# Side-chain swaps in a minibinder against a teleost THD domain

A protein surface built largely from β-strands poses a double chemical problem: a partner must satisfy exposed backbone hydrogen-bonding groups while also accommodating a mixture of oily, aromatic and charged side chains. Here that surface belongs to a THD domain-containing protein from teleost fish, and the partner is a 72-residue minibinder. All structures and changes in binding described here are predictions, not measurements.

Target sequence: MIDWKGVQYQYQEDIPKEVPPTSRPNPIVLPSKPVAHLTAGPQAPHGDGVMVWNMQAEPILHEMEYKDGKLVIQKEGYYYVYSKIFFSEVDVAFTHSVCRTTPRYLGKDIELLESRRYYPKFGKIMSTSNSYLGGVFHLFEDDSIFVKVKNVTQVRIQHSTENVFGIYMI

Starting binder: DPLERALRILRALAERTVRDGLFGPNSVLAVQASEELFVKVENDDGDVRVIKYRQVGPDKTVLDEFPASELN

At the outset, the binder's first strand pairs through V28, A30 and Q32 with the target backbone from Y132 to V136. Its first helix lies against target Y80, and its P58 loop meets target Y105, K108 and I110.

## L to E at position 13

Binder L13, in the first helix, packs against target Y80 and V136. With glutamate there, the design underperforms in silico. No reliable pose emerges, but a charge probably suits these hydrophobic neighbours poorly.

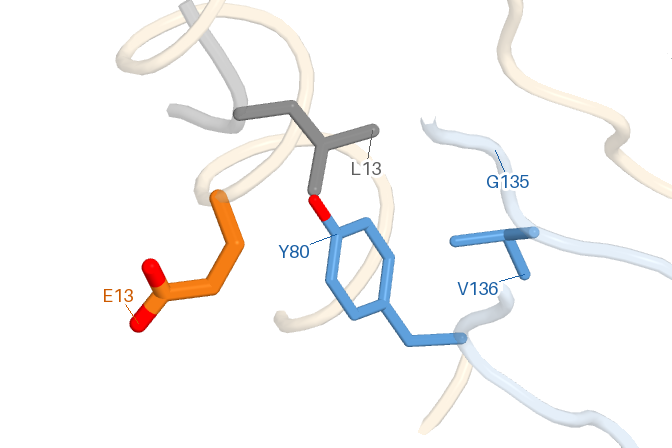
L to E at position 13 near target Y80 and V136, with the old side chain gray, the new one orange and target residues blue. These views use one predicted model apiece and draw its polar contacts as dashes; the description keeps to bonds found in a majority of the models.

## L to E at position 13 and N to S at position 26

The same glutamate is paired with a shortening of binder N26, a first-strand residue resting against target R117. The design ranks lower than the start, and its placement is uncertain. Since the glutamate is unfavorable alone, little can be inferred about serine.

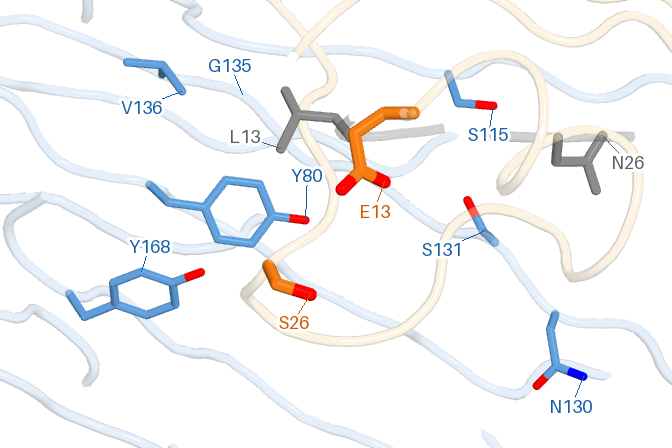
N to S at position 26 and L to E at position 13, with target Y80, S115, S131 and V136.

## E to D at position 35 and K to R at position 60

Binder E35 sits in a loop without stable target contact, while K60, in the fourth strand, grazes target E111 and L112. The modelled interaction gets stronger, and this becomes the best design so far.

R60 hydrogen-bonds to the backbone of both target residues, and in the shifted pose binder Q32 packs against target H138. D35 makes no lasting contact. Arginine's broad array of hydrogen-bond donors is the likelier cause, although neither swap is tested alone.

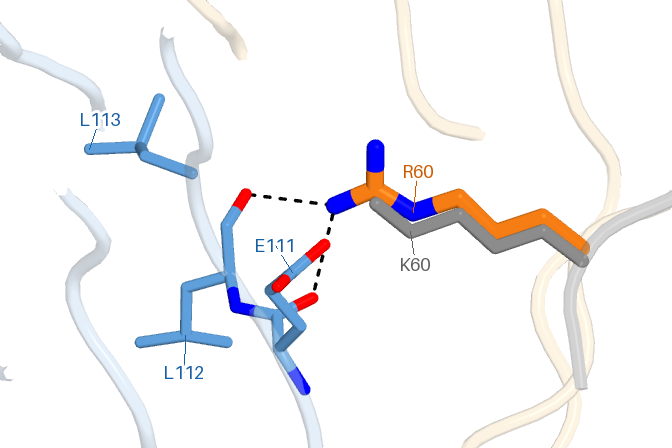
K to R at position 60, with target E111, L112 and L113.

## N to D at position 26 and R to K at position 60

Binder N26 lies against target R117, and R60 holds the backbone of target E111 and L112. These swaps are expected to reduce affinity.

D26 forms a salt bridge with R117, and K60 forms one with E111 while keeping that residue's backbone bond. However, the L112 bond disappears, as does packing by binder L22 on target K84 and by binder Q32 on target H138. The new charge pairs may not repay these losses.

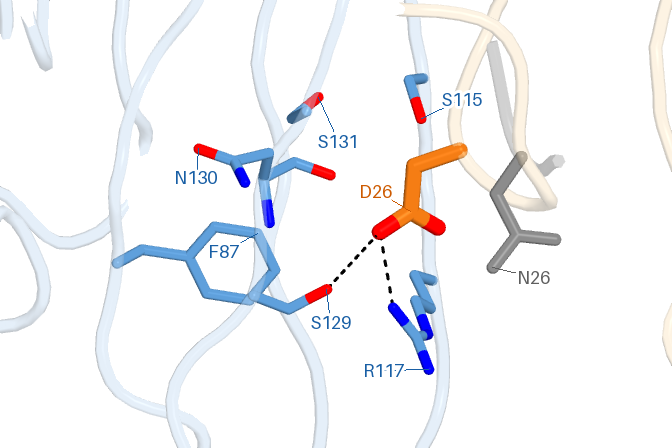
N to D at position 26, with target S115, R117, S129 and S131.

## N to D at position 26 and V to M at position 31

Both swaps fall in the binder's first strand, where N26 contacts target R117 and V31 only brushes target V136. The modelled interface deteriorates.

D26 again pairs with R117 and M31 packs on V136, but the binder shifts and its L22 leaves target K84. Aspartate may cost more to strip of water than its salt bridge returns, though methionine could also be responsible.

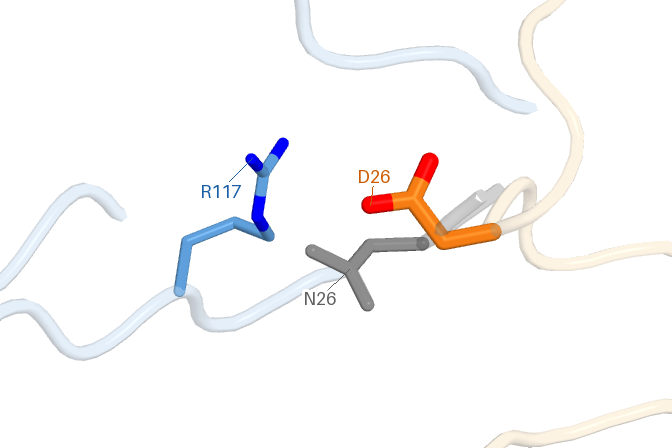
N to D at position 26, with target R117.

## L to Y at positions 13 and 22

In the best design so far, binder L13 packs on target Y80, and L22, in the following loop, on target K84. The double tyrosine design ranks lower.

Y13 reaches target Y80, V136, Y168 and I170, while Y22 leaves K84 for target H37 and V164, hydrogen-bonding to the histidine. These richer contacts do not explain the decline; the rings may push the binder into a less favorable position.

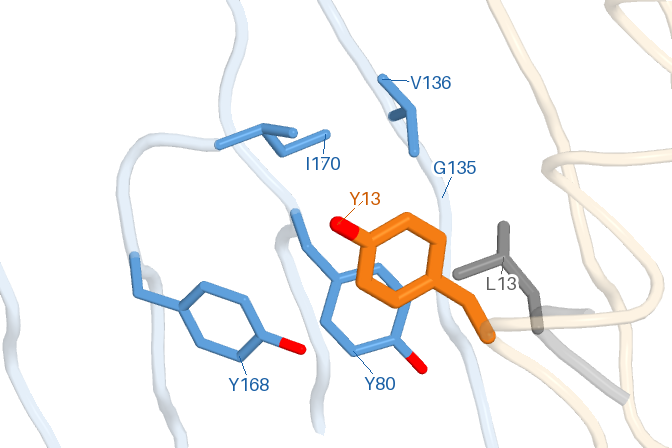
L to Y at position 13, with target Y80, V136, Y168 and I170.

## R to Q at position 16 and V to D at position 56

Binder R16 hydrogen-bonds from the first helix to target Y168, and V56, in the third strand, skims target Y105. Predicted affinity is essentially unchanged, and the swaps are not kept.

Q16 only grazes target W4 and Y168, and D56 has no stable partner. The bond to Y168 therefore appears dispensable.

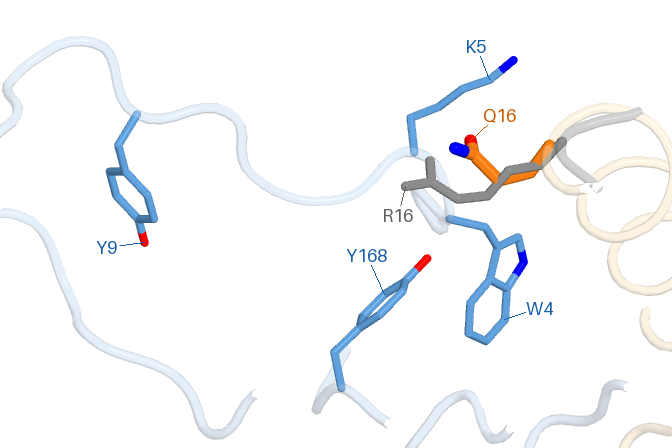
R to Q at position 16, with target W4, K5, Y9 and Y168.

## L to F at position 13 and L to I at position 37

Binder L13 rests on target Y80, and L37, in the second strand, on target F137. The design underperforms badly in silico and has no dependable pose. Both swaps preserve hydrophobicity, which suggests a problem of shape, from either the ring or isoleucine's branching near the backbone.

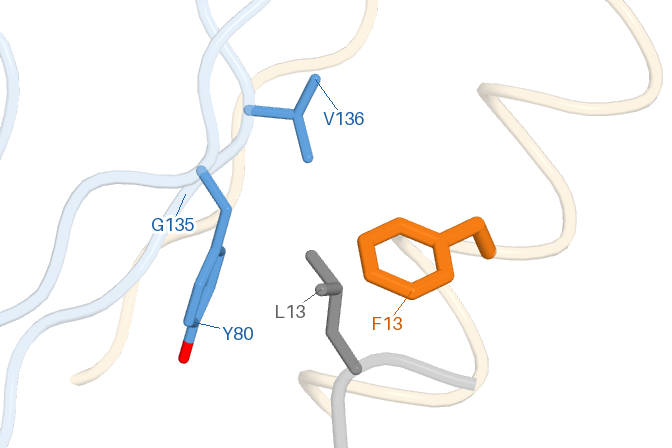
L to F at position 13, with target Y80, G135 and V136.

## R to L at position 16 and G to R at position 57

Binder R16 bonds to target Y168, while the loop residue G57 lightly touches target Y105 and I110. The modelled interaction gets much weaker, with no trustworthy placement. Since glutamine is tolerated at position 16, suspicion leans toward the loss of glycine's flexibility, but leucine is not cleared.

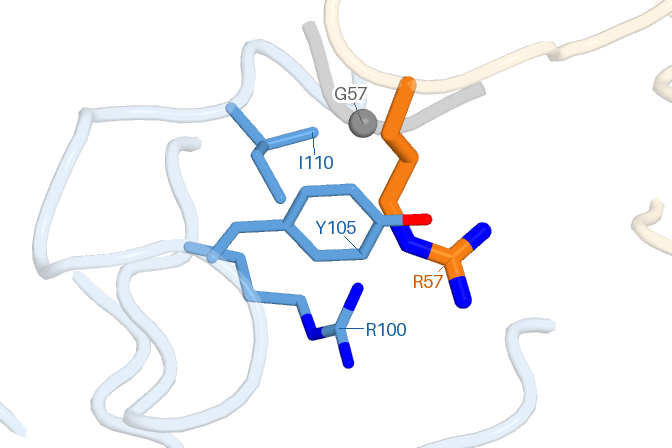
G to R at position 57, with target R100, Y105 and I110.

## Q to Y at position 32 and R to Q at position 60

Binder Q32 pairs with the backbone of target V136, packs on F137 and H138, and hydrogen-bonds to the H138 backbone. Binder R60 bonds to target E111 and L112. The design ranks far lower, and its pose is unresolved. Disturbing two polar attachments together may be too costly, though their shares cannot be separated.

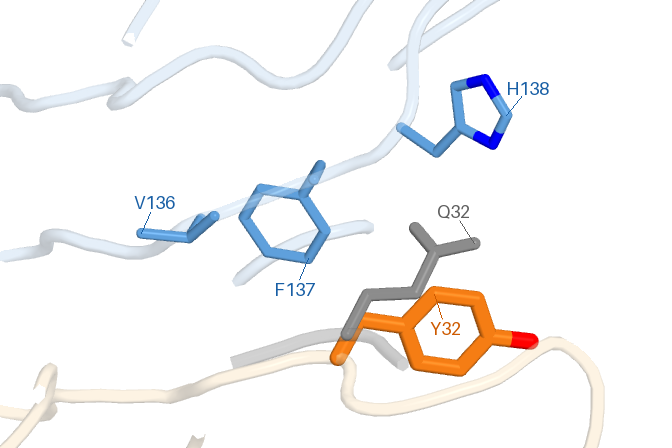
Q to Y at position 32, with target V136, F137 and H138.

## F to M at position 23 and Q to M at position 32

Binder F23, in a loop, now has no steady target partner, whereas Q32 lies along target V136, F137 and H138. The swaps are expected to reduce affinity sharply, and no convincing complex forms. Methionine cannot reproduce glutamine's side-chain hydrogen bonding, and F23 might support the binder's own fold.

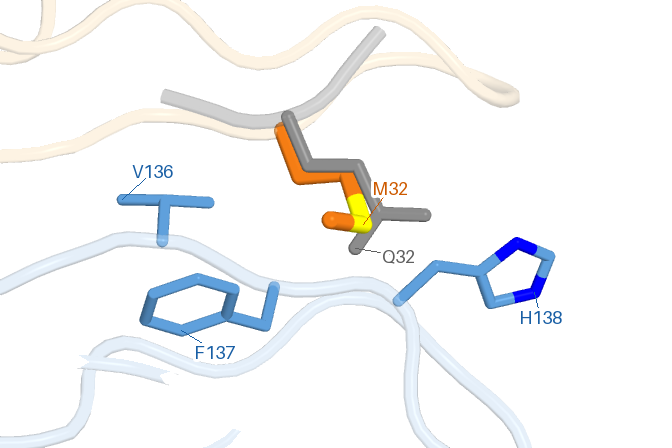
Q to M at position 32, with target V136, F137 and H138.

## D to A at position 20

Binder D20, in the first helix, has no persistent contact with the target. With alanine, the modelled interface deteriorates.

A20 finds no partner either, but the pose moves, separating binder L22 from target K84 and binder N26 from target R117. The aspartate may help position the stretch that follows it.

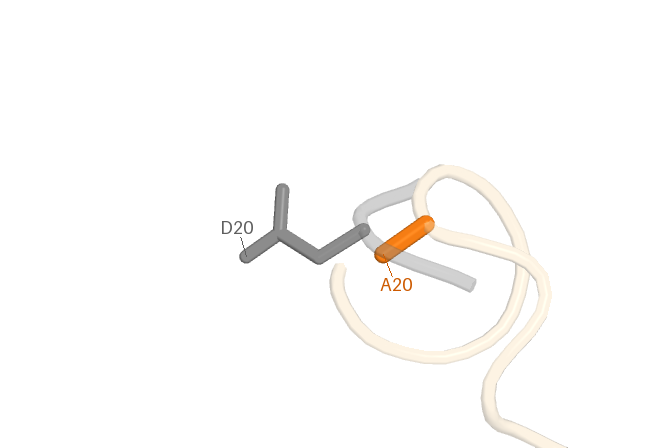
D to A at position 20, with no target residue close enough to draw.

## F to R at position 23 and R to N at position 60

Binder F23 lacks a stable target contact, while R60 reaches the backbone of target E111 and L112. The design ranks much lower and cannot be placed reliably. Asparagine may be too short to span the gap, or the loop may need its phenylalanine.

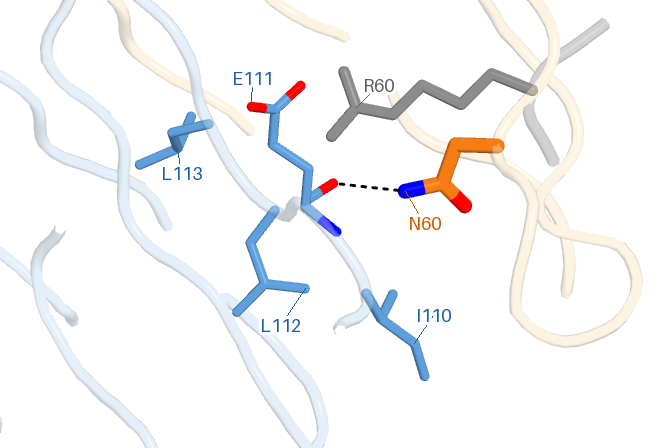
R to N at position 60, with target I110, E111, L112 and L113.

## Q to F at position 32 and P to L at position 58

Binder Q32 contacts target V136, F137 and H138, and the loop residue P58 now just brushes target D109 and I110. This pair is expected to enhance affinity greatly, and it becomes the best design so far.

F32 keeps the backbone pairing with V136 and packs among target Y78, V136, F137 and H138, while L58 meets target K108. As the pose shifts, binder N26 gains hydrogen bonds to target R117 and S131, and binder F38 replaces L37 against F137. The ring plausibly suits this aromatic patch, although this comparison alone cannot divide the credit.

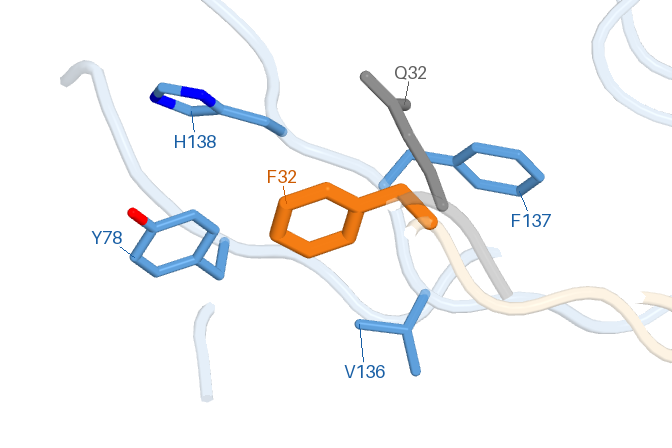
Q to F at position 32, with target Y78, V136, F137 and H138.

## L to Y at position 13 and S to Y at position 27

Binder L13 now packs on target V19 and Y80, and S27, in the first strand, grazes target S115 and Y132. The modelled interaction becomes far weaker, leaving no credible pose. Either bulky ring could crowd the interface, and again a design with an aromatic residue at position 13 falls behind.

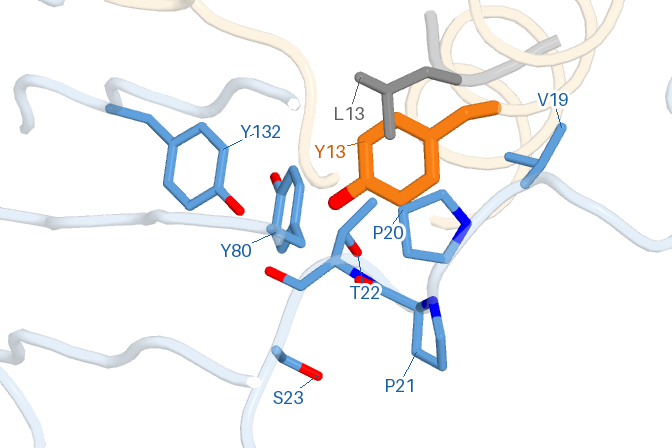
L to Y at position 13, with target V19, P20, Y80 and Y132.

## N to D at position 26

Binder N26 now sits in a hydrogen-bond network involving target S115, R117, S129, N130 and S131. Aspartate alone underperforms severely in silico, and the pose becomes uncertain.

Asparagine's side chain can donate hydrogen bonds as well as accept them, whereas aspartate's only accepts. Losing that donor and burying a charge probably outweigh any attraction to R117, consistent with both earlier D26 designs.

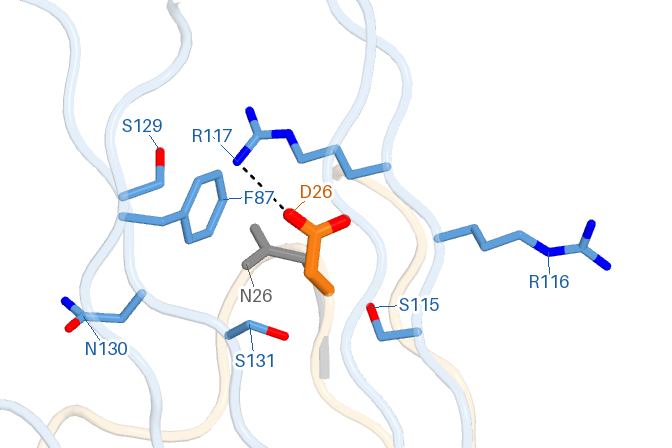
N to D at position 26, with target S115, R117, S129, N130 and S131.

## L to P at position 58

Binder L58 packs on target K108, and this swap restores the original proline. The design outperforms its parent in silico and becomes the best design so far.

P58 contacts both target Y105 and K108, perhaps helped by a stiffer loop. Binder L22 regains target K84, although binder V31 loses its packing on target V136. The reversal also isolates F32 as the source of the earlier large gain.

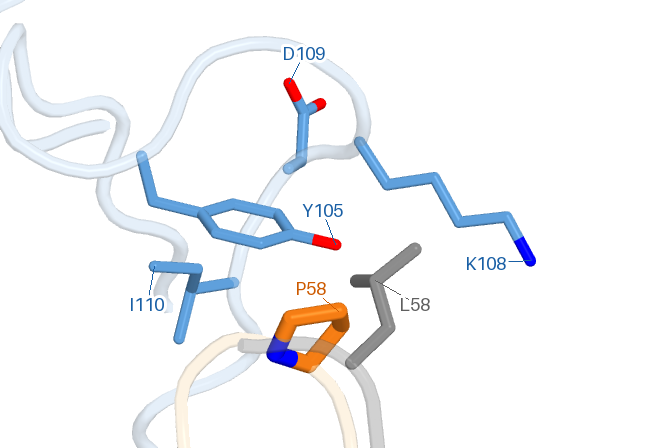
L to P at position 58, with target Y105, K108, D109 and I110.

## F to W at position 32

Binder F32 packs against target Y78, V136 and F137. With tryptophan the design ranks about the same, so phenylalanine stays.

W32 retains the Y78 contact and the backbone pairing with V136, but not the other packing. A large ring against Y78 may be what matters most.

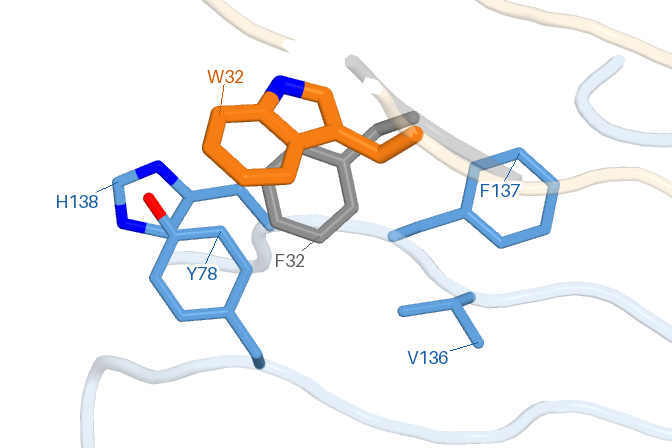
F to W at position 32, with target Y78, V136, F137 and H138.

## What the target asks of a binder

The best design overall carries E to D at position 35, K to R at position 60 and Q to F at position 32. It ranks far higher than the start, and its interface is predicted with confidence.

Final binder: DPLERALRILRALAERTVRDGLFGPNSVLAVFASDELFVKVENDDGDVRVIKYRQVGPDRTVLDEFPASELN

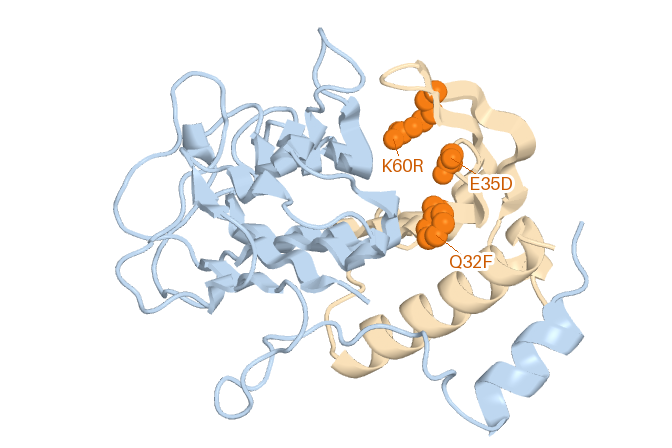
The whole final complex, with the target pale blue, the binder pale orange and side chains that differ from the start as orange spheres.

The predictions favor a binder strand, from N26 to F32, paired with the target backbone from Y132 to V136. One end needs a neutral amide at position 26, among target R117, S129, N130 and S131. The other does best with phenylalanine or tryptophan at position 32, against target Y78.

Around this strand, the models favor leucine at binder position 13 against target Y80, proline at 58 against target Y105 and K108, and aspartate at 20, which finally hydrogen-bonds to target T22. With less certainty, they favor arginine at 60 for the backbone of target E111, leucine at 22 against target K84 and Y132, and keeping F23 and G57.

The predictions argue against an acidic residue at binder position 13 or 26, even where a salt bridge is available. Aromatic rings at position 13 also look risky, though they appear only alongside other swaps.